# Tuning a minibinder against a NifB/NifX-related protein

The target is a Geobacteraceae protein related to the nitrogenase molybdenum-iron cofactor biosynthesis proteins NifB and NifX.

Target sequence: MEIRVAVASSNGATVNEHFGRAKNFTIYRLVEEIWQHVEERPNLPPCNGHCHSDALLEQTATLLRDCQGVIVNQIGPGAMDTLLYRNILPFALSGSIEDALATVRDSKLFRVRNKIG

Starting binder sequence: SRAREFIRRLAEFLDGGGYSSFTESMFYFAEVGSAEEIRSLRELLEKYRHNPRALRRMVFLFKYMEQVADEENLEELREIKREFERALEEAERQ

All structures and outcomes here are computed predictions, untested by experiment.

## 1. F27->L and Y64->F

Binder F27, in helix 2, rests against target F91, L93, T103 and S107, while binder Y64, in helix 4, touches target L89. Predicted binding verdict for F27->L with Y64->F: steady.

The smaller leucine keeps only target T103, while F64 reaches target L84 and N87 as well as L89. Losses and gains may offset each other. The starting design remains the current lead.

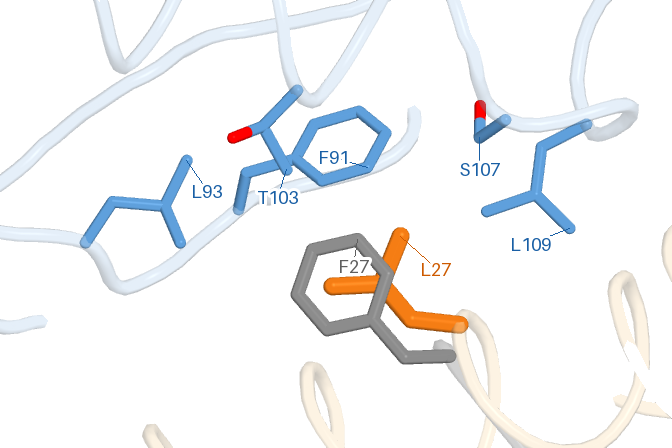
F27->L beside target F91, L93, T103 and S107, with the old side chain gray, the new one orange and target residues blue. Dashes in these pictures mark polar contacts in a single prediction; the discussion ignores those that don't recur across predictions.

## 2. K63->F and E71->K

Binder K63, in helix 4, hydrogen-bonds to target N87, and binder E71, in helix 5, forms a salt bridge with target R113. The predicted effect of K63->F with E71->K is unfavorable.

The variant has no reliable placement on the target. Phenylalanine cannot supply the hydrogen bond, and lysine brings a positive charge toward an arginine, so either mutation could be responsible.

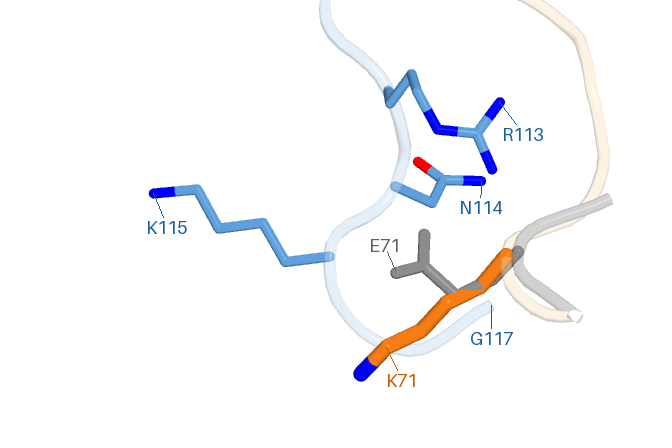
E71->K near target R113, N114 and K115, with the variant overlaid on the earlier pose.

## 3. F60->N

Binder F60, in helix 4, lies against L84 and Y85 on a target helix. With F60->N, predicted binding holds steady versus the current lead, which is kept.

Asparagine only grazes target D81, L84 and Y85. Binder Y64 gains contact with target N87 and a hydrogen bond to the I88 backbone, while binder L74 leaves target R113. The ring at position 60 seems dispensable, perhaps because its neighbor compensates.

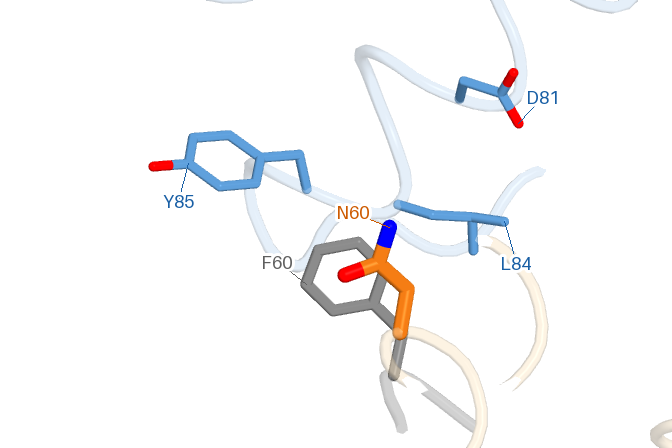
F60->N beside target D81, L84 and Y85.

## 4. Y64->F and Q67->A

Binder Y64 touches target L89, and binder Q67, a turn further along helix 4, hydrogen-bonds through its backbone to target R113. Predicted binding verdict for Y64->F with Q67->A: worsened.

No dependable pose emerges. Both mutations remove polar side-chain groups, which may matter here, but their effects cannot be separated.

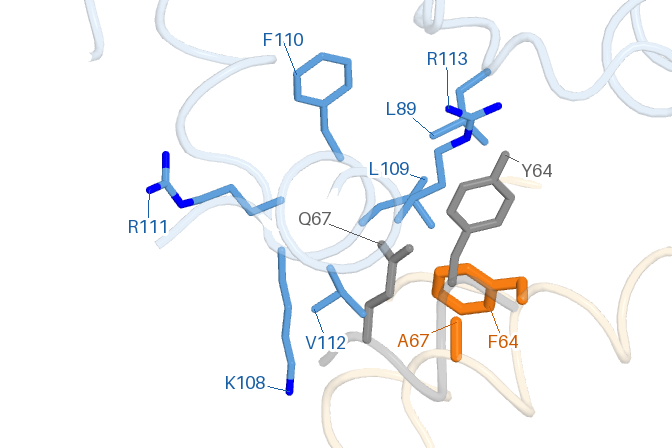
Y64->F and Q67->A near target L89, L109, V112 and R113.

## 5. F29->D and A69->P

Binder F29, in helix 2, has no lasting target contact. The backbone of binder A69, in a loop, hydrogen-bonds to target R113. The computed effect of F29->D with A69->P is unfavorable.

The binder's position becomes uncertain. Proline could distort the loop, or aspartate could disturb the binder's own packing by replacing a hydrophobic ring with a charge.

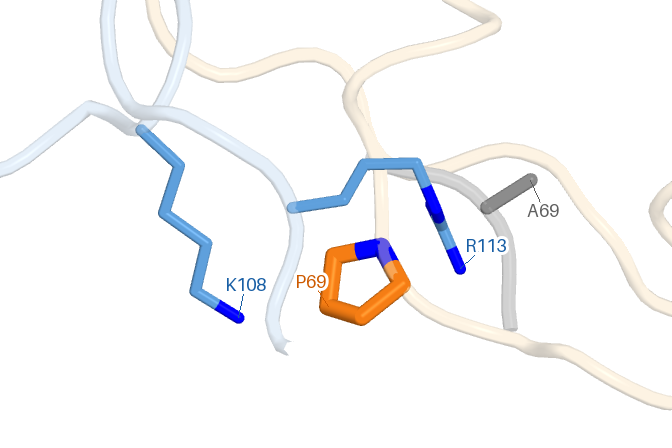
A69->P near target K108 and R113, with the variant overlaid on the earlier pose.

## 6. R2->E

Binder R2, at the start of helix 1, makes no consistent contact with the target. With R2->E, modelled binding stays level with the current lead.

Glutamate also stays clear of the target, which probably explains why the charge reversal is tolerated. The mutation is not carried forward.

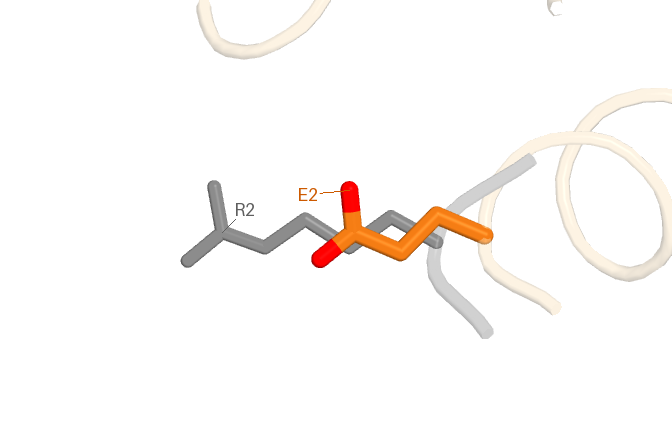
R2->E, with no target residue close enough to draw.

## 7. F27->Q

Binder F27 covers the patch formed by target F91, L93, T103 and S107. Predicted binding verdict for F27->Q: worsened.

The variant finds no convincing pose. A flexible, polar amide is probably a poor partner for this partly hydrophobic surface, where leucine was tolerated in variant 1.

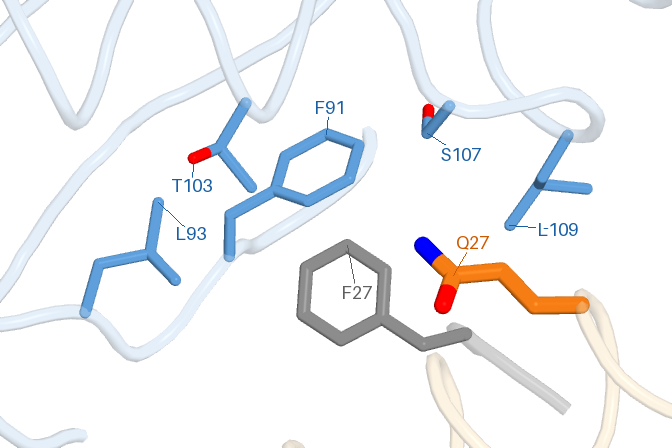
F27->Q beside target F91, L93, T103 and S107.

## 8. Y19->F and K63->E

Binder Y19, in helix 2, leans on target I75, and binder K63 donates a hydrogen bond to target N87. The predicted effect of Y19->F with K63->E is unfavorable.

Again the docking is uncertain. Glutamate cannot replace lysine as a donor, a plausible cause, although the lost tyrosine hydroxyl may also contribute.

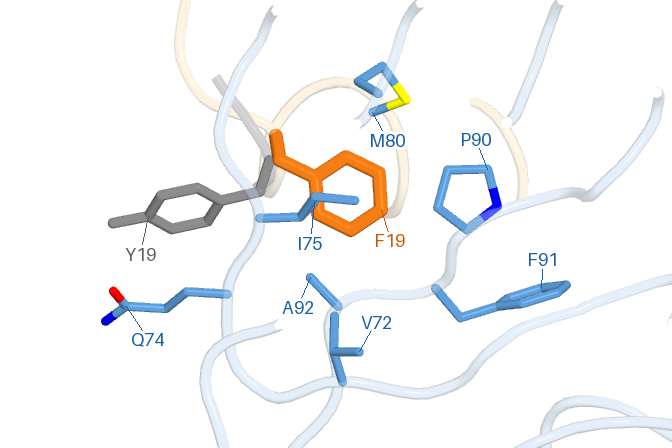
Y19->F near target Q74, I75, M80 and A92.

## 9. F27->L and F60->N

Binder F27 meets target F91, L93, T103 and S107, and binder F60 meets target L84 and Y85. With F27->L and F60->N, predicted binding improves greatly, and this variant becomes the current lead.

L27 retains target F91 and T103, while N60 just brushes target L84 and Y85. New contacts join binder T23 to target L93, binder A30 to target S107, and binder L61 to target L84. Removing bulky rings may let both helices settle closer. F60->N alone changed little, so F27->L matters in this setting, though it may need its partner.

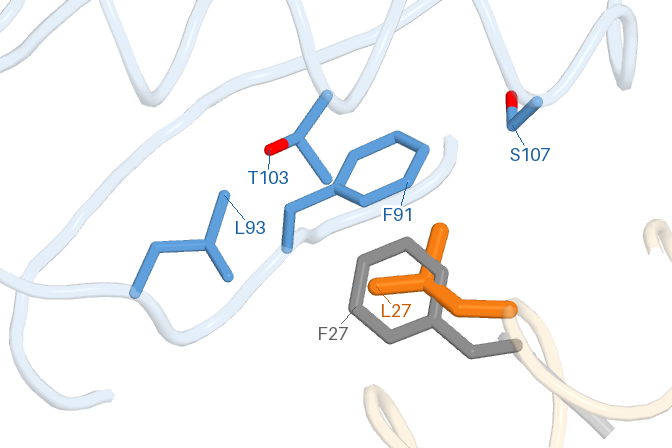
F27->L beside target F91, L93, T103 and S107.

## 10. Y64->F

In the current lead, binder Y64 sits against target L89 and F110. Predicted binding verdict for Y64->F: worsened.

F64 touches target L84, N87, I88 and L89 but leaves F110. Binder Y19 also shifts from target P77 toward Q74 and A92. Touching more residues does not ensure a better fit. The hydroxyl may help position the ring, a loss that F27->L could have masked in variant 1.

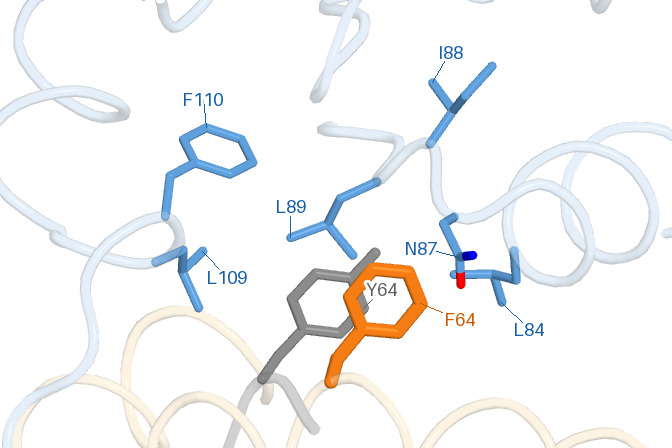
Y64->F among target L84, N87, I88, L89 and F110.

## 11. L27->M

Binder L27 contacts target F91 and T103. The computed effect of L27->M is strongly unfavorable.

The variant lacks a trustworthy pose, although methionine is also hydrophobic. Like glutamine, it is long and flexible, suggesting that this site prefers a more defined shape, such as leucine's branch or the original ring.

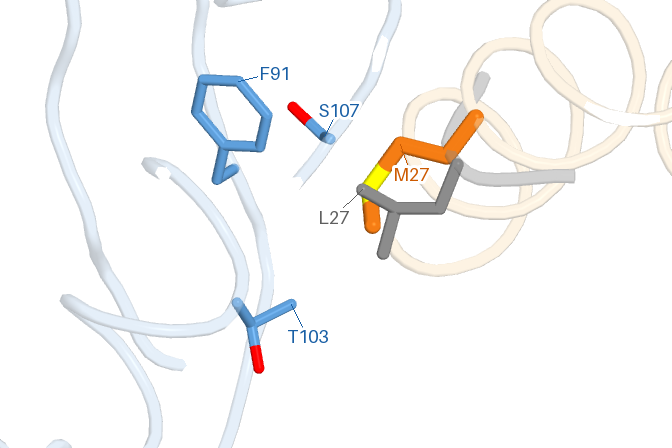
L27->M beside target F91, T103 and S107.

## 12. K63->L

Binder K63 both lies against target N87 and hydrogen-bonds to it. With K63->L, predicted binding deteriorates sharply versus the current lead.

No settled binding mode appears. This time the lysine is changed alone, and the result fits the phenylalanine and glutamate variants: position 63 seems to need a long hydrogen-bond donor.

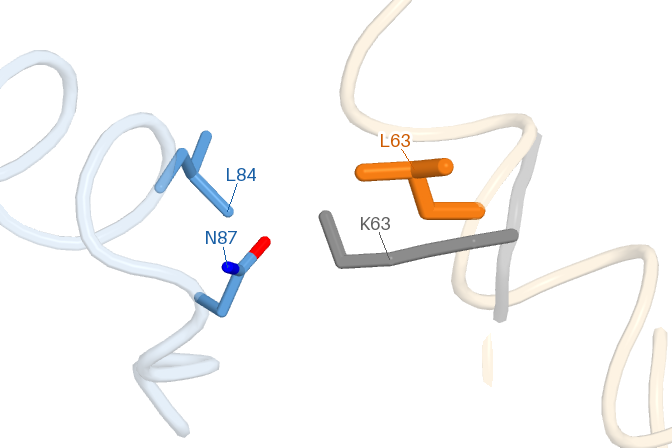
K63->L near target L84 and N87, with the variant overlaid on the earlier pose.

## 13. S20->R

Binder S20, in helix 2, only skims target A92. Predicted binding verdict for S20->R: greatly improved. The mutation joins F27->L and F60->N in the current lead.

Arginine hydrogen-bonds to both the side chain and backbone of N73, in a target loop. Its length probably reaches partners that serine cannot. Binder F13 also gains target L84, and binder Y19 trades target P77 for Q74 and A92.

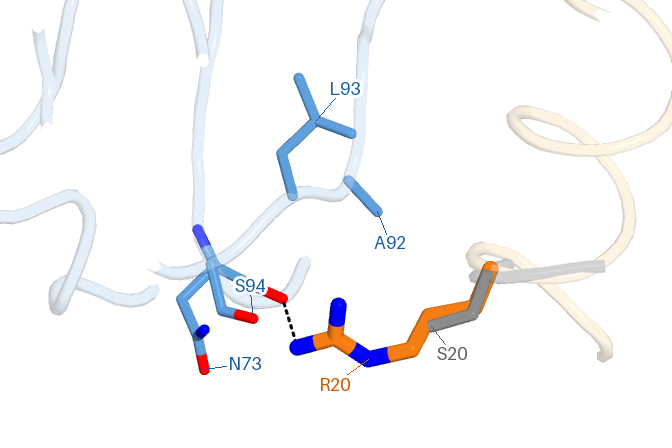
S20->R near target N73, A92, L93 and S94.

## 14. R4->E and S25->A

Neither binder R4, in helix 1, nor binder S25, in helix 2, holds a stable contact with the target. The predicted effect of R4->E with S25->A is strongly unfavorable.

The new residues make none either, so contacts do not explain the result. An indirect effect on the binder's fold or charge is possible.

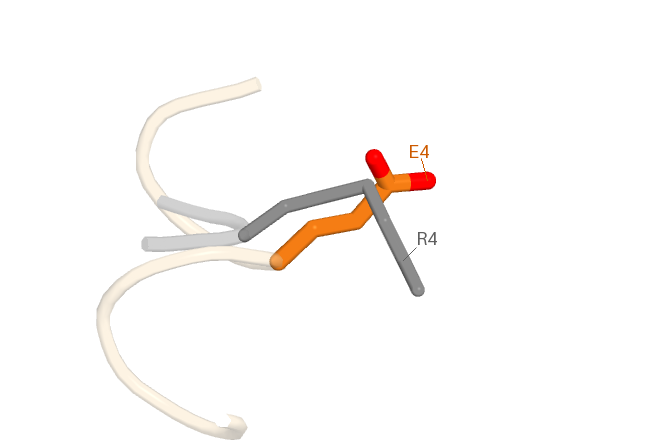
R4->E, with no target residue near enough to show.

## 15. R4->E and Q67->A

Binder R4 is away from the interface, while binder Q67 forms hydrogen bonds with target R113 involving each residue's backbone. With R4->E and Q67->A, modelled binding falls far below the current lead.

E4 remains out of contact, and A67 merely grazes target V112. Binder K63 and Y64 gain hydrogen bonds to the target L84 backbone, but binder F13, F22 and L27 lose target L84, L89 and T103, respectively. Releasing R113 may shift the interface. However, both mutations appear in other unfavorable variants and neither is tested alone.

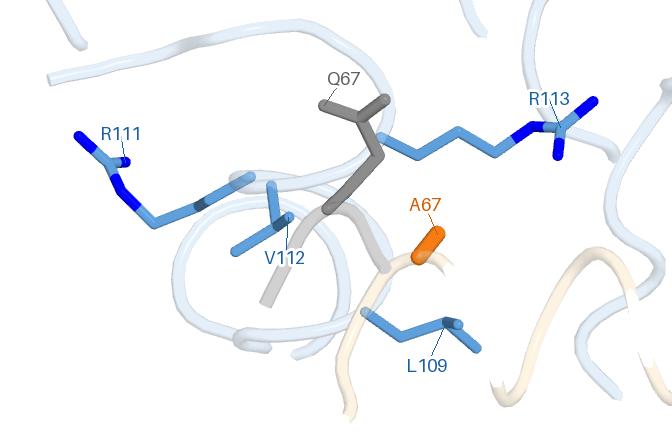
Q67->A near target L109, V112 and R113.

## 16. G17->R and Y19->A

Binder G17, in the loop before helix 2, has no persistent target contact. Binder Y19 touches target Q74, I75 and A92. Predicted binding verdict for G17->R with Y19->A: improved. Both mutations enter the current lead.

R17 makes no lasting contact, and A19 lightly touches target I75, M80 and A92. Binder R20 now rests on target A92, while the salt bridges from binder R53 to target D81 and binder E71 to target R113 disappear. Removing the ring may give R20 room, or replacing glycine may stiffen the loop. Neither mutation can take sole credit.

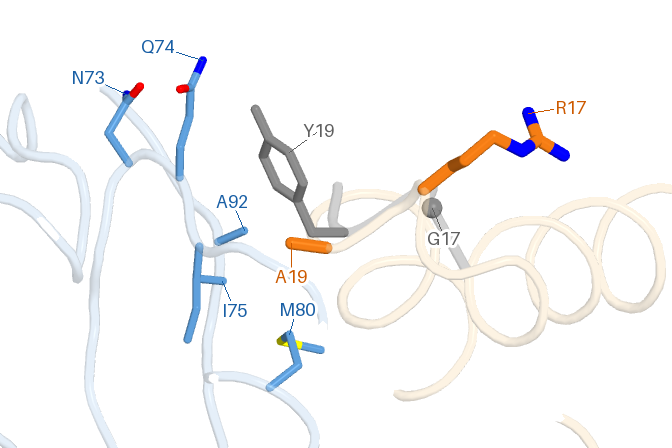
G17->R and Y19->A near target N73, Q74, I75, M80 and A92.

## What the predictions favor

The best design is variant 16, carrying G17->R, Y19->A, S20->R, F27->L and F60->N. It has a confidently modelled interface and is predicted to bind far better than the starting design.

Final binder sequence: SRAREFIRRLAEFLDGRGARSFTESMLYFAEVGSAEEIRSLRELLEKYRHNPRALRRMVNLFKYMEQVADEENLEELREIKREFERALEEAERQ

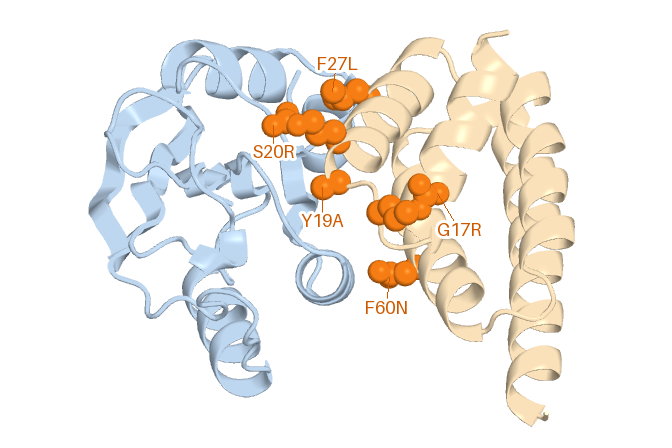
The final complex, with the target pale blue, the binder pale orange and side chains changed from the start as orange spheres.

The predictions favor hydrophobic coverage of two target patches. Binder F13 and F22 cover target M80 and L84, with F22 extending to L89 and P90. Binder M26, L27, A30 and V68 gather around target L109. Leucine is favored at binder position 27, and large rings appear unnecessary at 19 and 60, at least with their accompanying mutations.

Polar groups secure the edges. The models favor a long donor at binder position 20 for the target N73 and A92 backbones, lysine at 63 for target N87, and tyrosine at 64, which hydrogen-bonds to the target L84 backbone. Binder T23 bonds to the target A92 backbone and binder E31 to that of target K108. Binder R57 pairs with target D81, and binder Q67 holds target R113.

The predictions argue against glutamine or methionine at binder position 27, replacing the lysine at 63, and removing the hydroxyl at 64. R4->E, Q67->A and A69->P also warrant caution, though each is tested only in combination.